Researcher: How does a nanobody grip a site that combines an arginine-rich helix, an exposed strand edge and a few hydrophobic side chains? The target is a DUF721 domain-containing protein from Sagittula, possibly just one domain of it.

Target sequence: MDVSAATTMPDLRPSRLARQVRQDLWRALKSVKGFSPVVQIDFTAEGLTVTAGGRVEGRVPHGLESRIQEVLDDPARRLRWANCARRDR

Starting nanobody: QVQLVESGGGLVQAGGSLRLSCAASGYGSRSLAMGWFRQAPGKEREGVAAMDEDGSILLYADSVKGRFTISRDKGKNTVYLQMDSLKPEDTATYYCAALKLDKFGVRGPQWGQGTQVTVSS

Modeller: All structures here are models, so every effect on binding is predicted rather than measured. Numbering runs sequentially along each chain, with no antibody scheme. The binder's CDR2 and adjoining framework form backbone hydrogen bonds with the target strand at Val39, Ile41 and Phe43, while CDR2 and CDR3 side chains reach the helix. Each variant is built on the running best and compared with it.

Researcher: What do R30S, D102E and G105E do together? Binder Asp102 forms a salt bridge with target Arg13 and a hydrogen bond with Ser15, while Arg30 and Gly105 have no lasting target contact.

Modeller: The variant is predicted to impair binding, so the starting design stays. Glu102 keeps both interactions and also rests against target Arg13, and the other new residues make no stable contact. The contacts don't explain the loss.

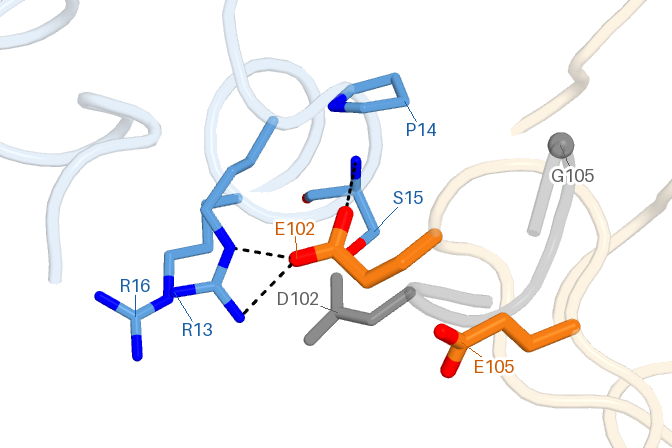
D102E and G105E near target Arg13, Pro14, Ser15 and Arg16, with old side chains gray, new ones orange and target residues blue. These views use one predicted model apiece and draw its polar contacts as dashes; the description keeps to bonds found in a majority of the models.

Researcher: What about G55S, I57V and L101Q? In the binder's CDR2, Gly55 grazes target Val38, and Ile57 lies against Ala18, Arg19 and Arg22. In CDR3, Leu101 meets target Ser15.

Modeller: The calculation strongly disfavors them and finds no reliable pose. Valine is shorter and glutamine more polar, so packing on the helix may suffer, but the causes can't be separated.

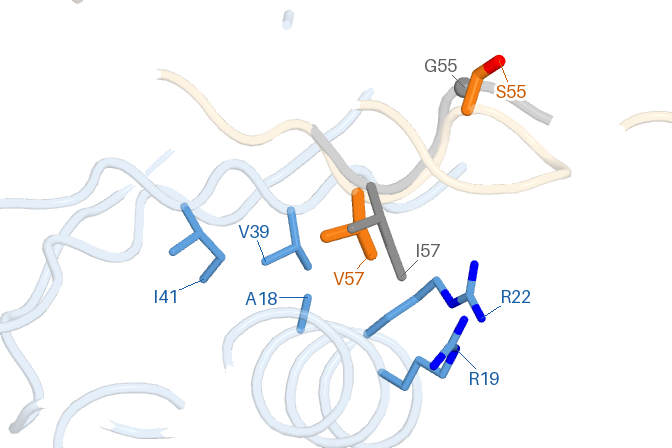
I57V and G55S with target Ala18, Arg19, Arg22, Val39 and Ile41.

Researcher: And R30S, G105E and P109G? None of the old residues, in CDR1 and CDR3, holds a steady target contact.

Modeller: This combination is predicted to improve binding and becomes the running best. The new residues make no steady contact either, but binder Leu59 now packs against target Pro14. An indirect effect through loop shape or overall charge is plausible.

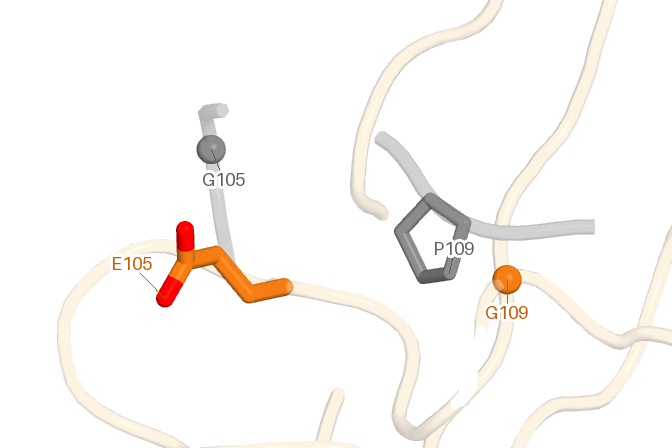
G105E and P109G, with no target residue near enough to draw.

Researcher: How do D52N, S56V and L58F fare in CDR2? Binder Asp52 forms a salt bridge with target Arg22. Ser56 hydrogen-bonds to that arginine and pairs with the Val39 backbone. Leu58 pairs with the backbone of Val39 and Ile41 and leans on Gln40.

Modeller: They are predicted to impair binding severely, and no dependable pose emerges. Removing both a charge and a hydroxyl beside target Arg22 could be responsible, as could the bulkier ring on the strand.

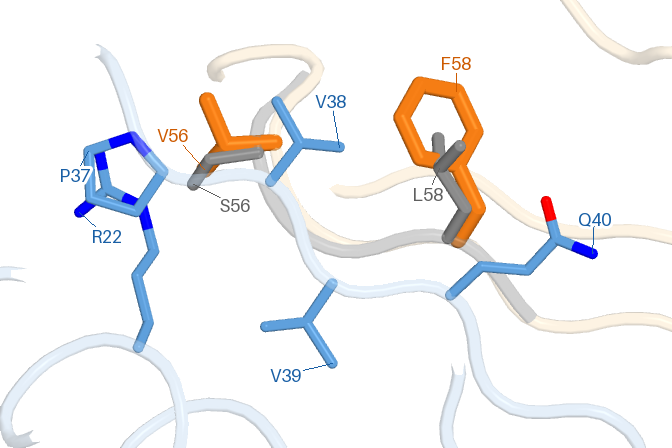
L58F and S56V with target Arg22, Val38, Val39 and Gln40.

Researcher: Suppose L58V comes alone, at that leucine beside target Val39, Gln40 and Ile41.

Modeller: It is heavily disfavored by the calculation. Yet valine keeps the same backbone bonds and still touches target Gln40, so the contacts offer no explanation. Leucine's shape may simply fit better.

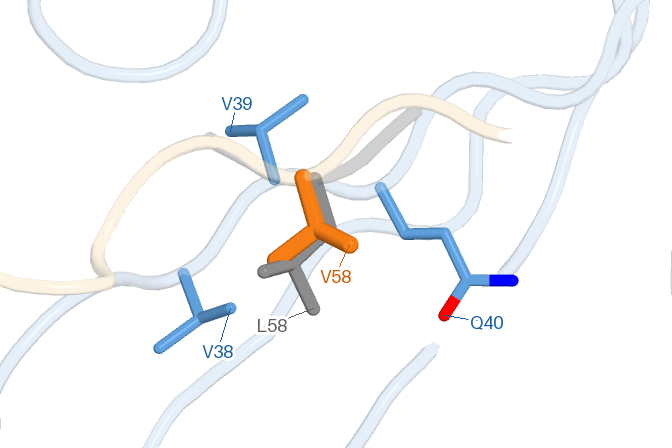
L58V beside target Val38, Val39 and Gln40.

Researcher: What happens with V106T? This CDR3 valine has no regular contact with the target.

Modeller: The calculation favors it, and it is carried forward. Thr106 makes no steady contact itself, but its neighbor Glu105 now packs against target Pro14 and Phe43. A similarly sized, more polar side chain may let the loop settle differently.

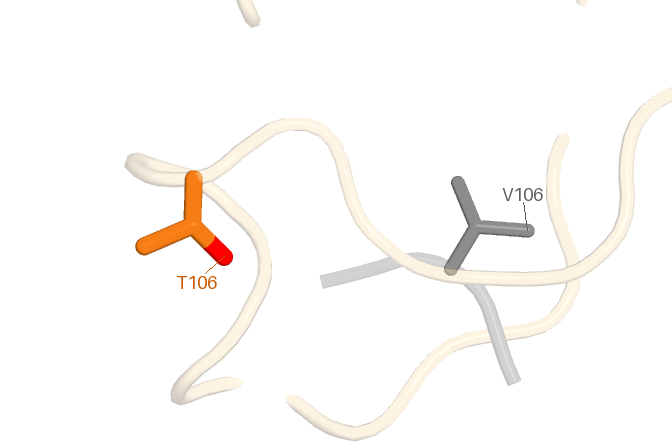
V106T, with no target residue within drawing range.

Researcher: What does D52F do to the binder aspartate that pairs with target Arg22?

Modeller: It is predicted to impair binding greatly. Phe52 makes no stable contact, and binder Glu53 instead forms salt bridges with target Arg19 and Arg22. Binder Ile57 loses Arg22, and Glu105 loses Pro14 and Phe43. The substitute salt bridges apparently don't make up for the original arrangement.

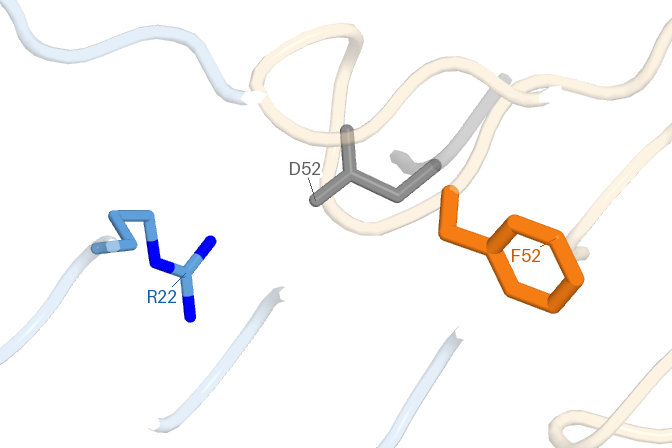
D52F beside target Arg22.

Researcher: Consider D54W, I57L and E105K. Binder Asp54 brushes target Arg22, and Ile57 covers Ala18, Arg19 and Arg22. Glu105 lies against target Pro14 and Phe43 and, in the running best, forms a salt bridge with Arg87.

Modeller: The set is strongly disfavored by the calculation, with no trustworthy pose. It removes acids near target arginines and puts a positive lysine where Arg87 had a partner. Charge is a likely cause, though the altered shapes may also matter.

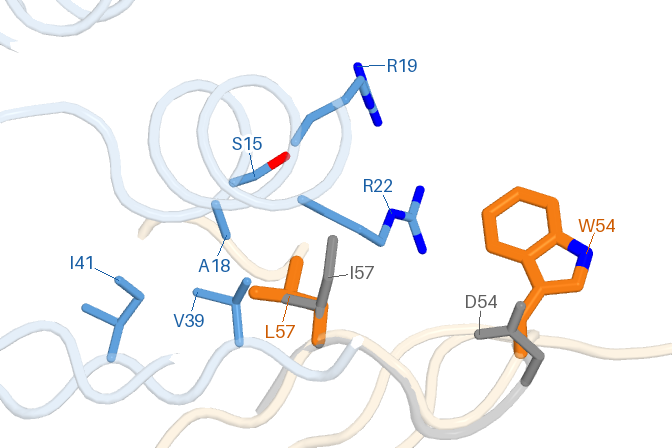
I57L and D54W with target Ala18, Arg19, Arg22, Val39 and Ile41.

Researcher: How about L58R, L101Q and F104L? Binder Leu58 runs along the target strand at Val39 to Ile41, Leu101 touches Ser15, and CDR3's Phe104 rests on target Phe43.

Modeller: Together they are predicted to impair binding sharply, and the model cannot place the binder with confidence. Each alters a hydrophobic side chain at the interface, so any could contribute.

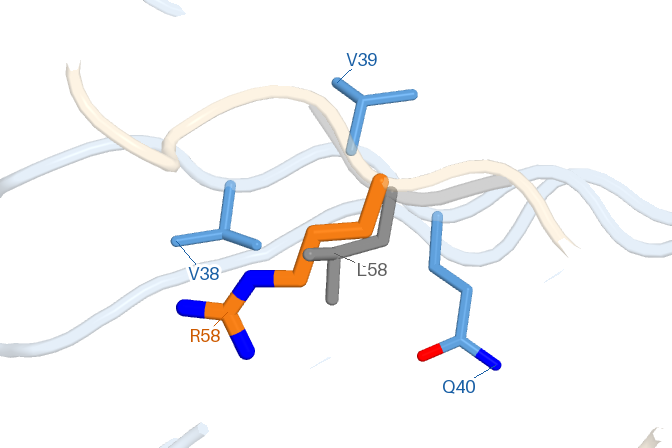
L58R beside target Val38, Val39 and Gln40.

Researcher: And D52Y, L59F and F104T? Binder Asp52 pairs with target Arg22, Leu59 touches Pro14 and Ile41, and Phe104 meets Phe43.

Modeller: The calculation disfavors this variant by a wide margin and leaves its pose unresolved. Losing the acid at binder position 52 fits the D52F result, but crowding at 59 or a missing ring at 104 could add to it.

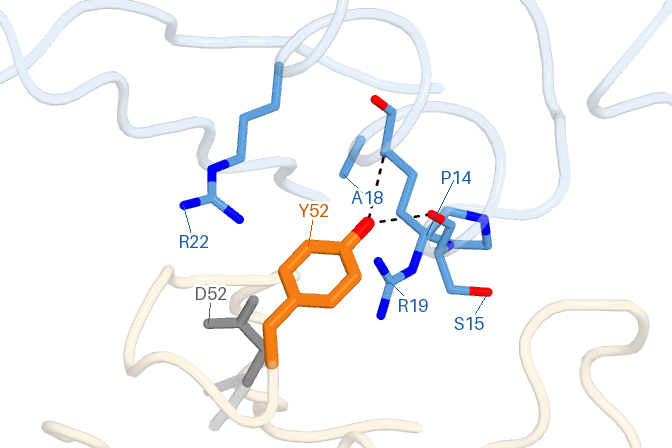
D52Y with target Pro14, Ser15, Ala18, Arg19 and Arg22.

Researcher: What follows from G55S, L101T and D102N? Binder Gly55 skims target Val38 and Arg55, and Leu101 rests on Ser15. Asp102 now has salt bridges with target Arg13 and Arg19, plus its Ser15 hydrogen bond.

Modeller: They are predicted to impair binding substantially. Ser55 still skims target Val38, Thr101 has no steady contact, and Asn102 only grazes Ser15 and Arg19. Binder Asp54 gains a salt bridge with Arg22, but Glu105 loses Pro14, Phe43 and Arg87. CDR3 seems to loosen, perhaps from losing charge and packing together.

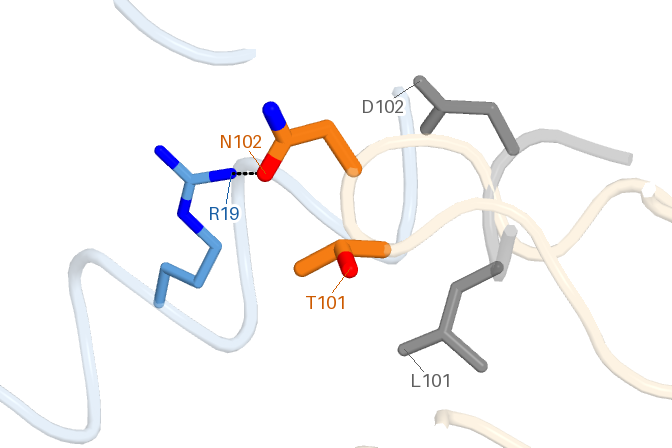
D102N and L101T near target Arg19.

Researcher: What if tyrosines go in, as D52Y, I57Y and L101Y? The old residues all face the target helix: Asp52 at Arg22, Ile57 at Ala18, Arg19 and Arg22, and Leu101 at Ser15.

Modeller: That is heavily disfavored by the calculation, and no convincing pose appears. Tyrosine can stack against arginine, but these rings may be too bulky here, and the acid at binder position 52 is gone again.

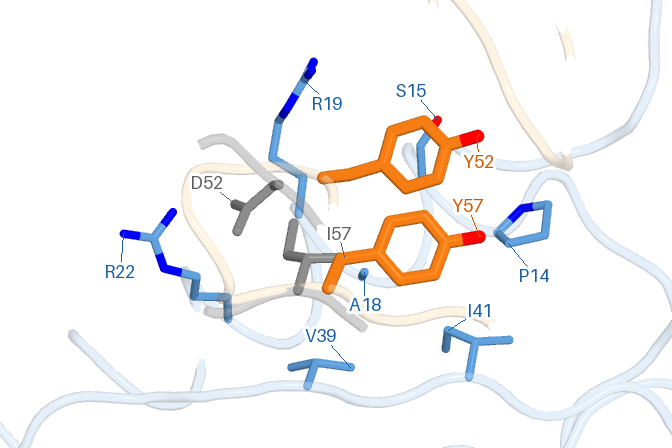
I57Y and D52Y with target Ala18, Arg19, Arg22, Val39 and Ile41.

Researcher: What do S29I, D102E and R107G give? Binder Ser29 in CDR1 and Arg107 in CDR3 lack steady target contacts, while Asp102 engages target Arg13, Ser15 and Arg19.

Modeller: The variant is predicted to improve binding and takes over as the running best. Glu102 packs against target Ser15 and keeps the Arg19 salt bridge, though not the one to Arg13. Ile29 and Gly107 make no steady contact. Removing a positive charge may suit this basic surface. D102E also appeared in a disfavored variant, so it can't be credited alone.

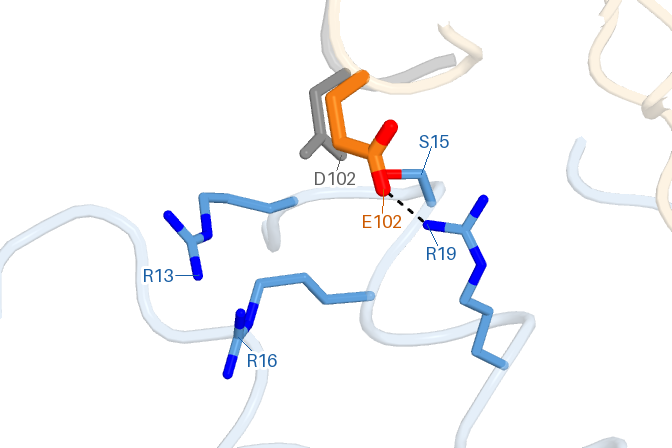
D102E with target Arg13, Ser15, Arg16 and Arg19.

Researcher: And E102Y by itself, replacing the glutamate that meets target Ser15 and Arg19?

Modeller: The calculation strongly disfavors it and yields no secure pose. A bulky, neutral ring cannot form the salt bridge, which suggests that this spot among target arginines prefers an acid.

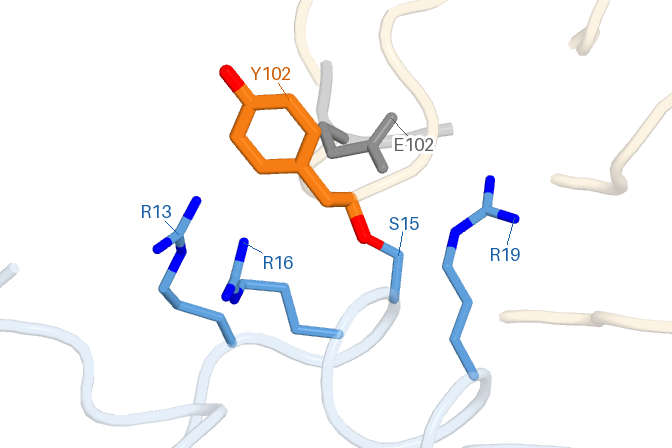
E102Y with target Arg13, Ser15, Arg16 and Arg19.

Researcher: How does D52N do alone, at the binder's salt bridge to target Arg22?

Modeller: It is predicted to impair binding severely. The binder adopts a different pose, with Asn52 just brushing target Leu79 and Arg86. Asparagine is nearly the size of aspartate, so the negative charge is probably what matters, consistent with every other replacement here.

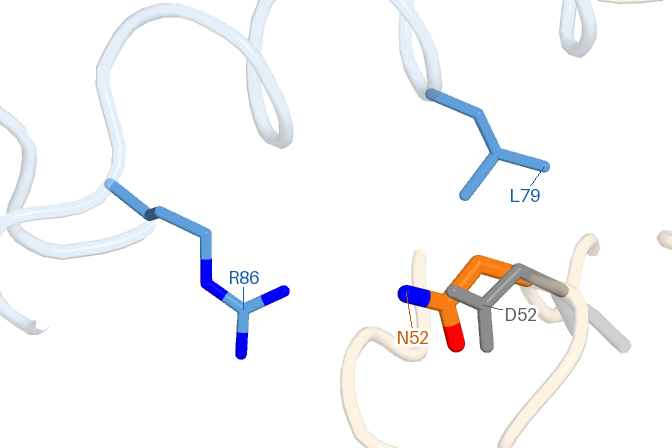
D52N with target Leu79 and Arg86.

Researcher: What about F104L alone, where the binder's ring meets target Phe43?

Modeller: It is disfavored by the calculation, and by a lot. Leu104 has no lasting contact. Binder Glu105 leaves target Phe43 and Arg87, turning to pack and hydrogen-bond at Ser15. Hydrophobicity alone seems insufficient, and the ring may also position its neighbor.

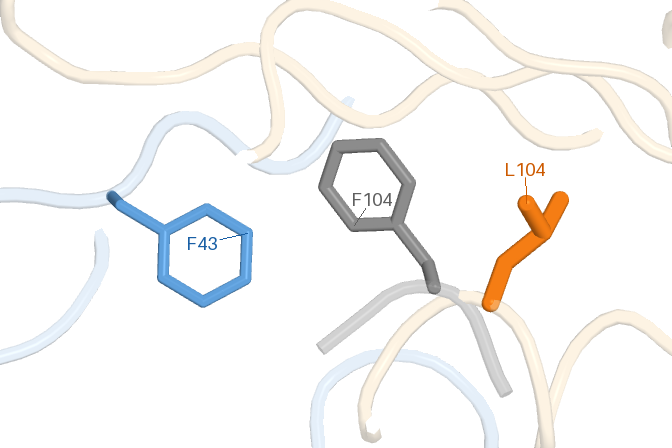
F104L beside target Phe43.

Researcher: Take G28T, E102D and G108I. The binder glycines, in CDR1 and CDR3, have no steady target contact, and Glu102 meets target Ser15 and Arg19.

Modeller: These are predicted to impair binding greatly. The pose shifts, none of the new residues holds a contact, and binder Glu105 loses target Pro14, Phe43 and Arg87. Aspartate at 102 made good contacts in earlier designs, so restricting the loops by replacing glycines is a plausible cause, though it isn't isolated.

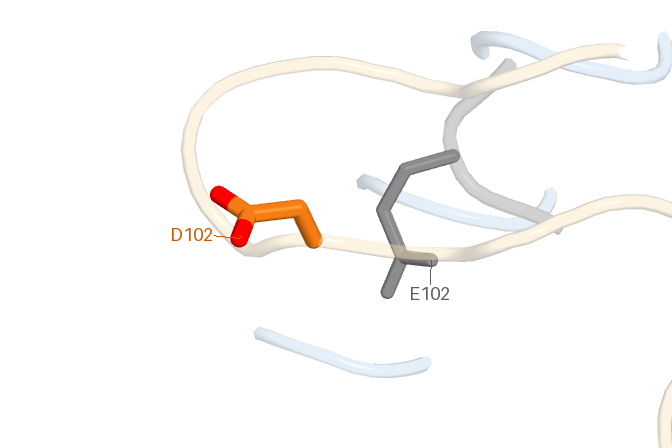
E102D, with no target residue close enough to show.

Researcher: And F104N, at the phenylalanine lying against target Phe43?

Modeller: The calculation strongly disfavors it, with no credible pose. A small polar amide is a poor partner for that ring, and together with F104L this points to a need for aromatic packing.

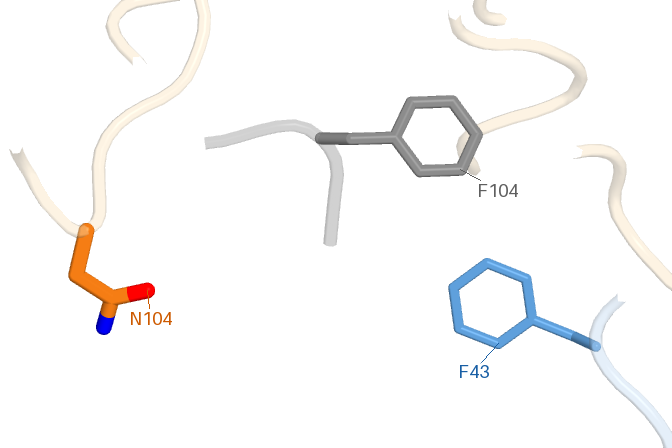
F104N beside target Phe43.

Researcher: Which design comes out best overall?

Modeller: The one carrying S29I, R30S, D102E, G105E, V106T, R107G and P109G. It is predicted to bind far better than the start, with a confidently modelled interface.

Final nanobody: QVQLVESGGGLVQAGGSLRLSCAASGYGISSLAMGWFRQAPGKEREGVAAMDEDGSILLYADSVKGRFTISRDKGKNTVYLQMDSLKPEDTATYYCAALKLEKFETGGGQWGQGTQVTVSS

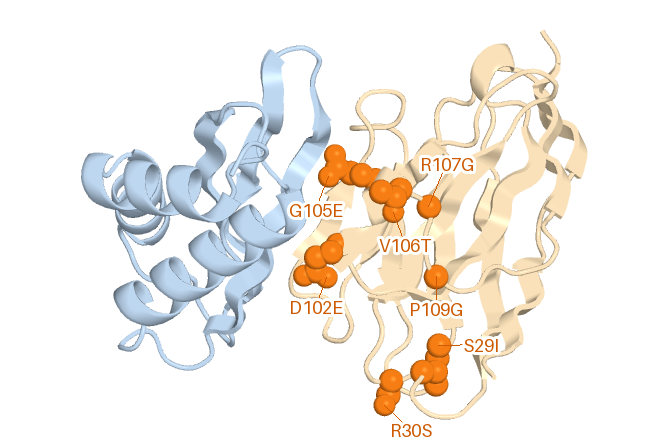
The final complex, with the target pale blue, the binder pale orange and side chains that differ from the start as orange spheres.

Researcher: So what does this target want from a binder?

Modeller: The predictions favor acids facing its arginines: binder Asp52 at target Arg22, joined by Asp54 and Ser56, then Glu102 at Arg19 and Glu105 at Arg87. They favor keeping the backbone pairing of binder Ser56, Leu58 and Tyr60 with the target strand, with leucine rather than valine at 58. Binder Phe104 supplies a ring for target Phe43. Binder Ile57, Leu59 and Leu101 provide aliphatic packing, though they were only changed in combinations.

The gains come mostly with changes at positions that had no steady target contact, leaving CDR2 intact. The predictions argue against neutralizing binder positions 52 or 102, placing aromatic rings there, or replacing Phe104 with a smaller, nonaromatic side chain.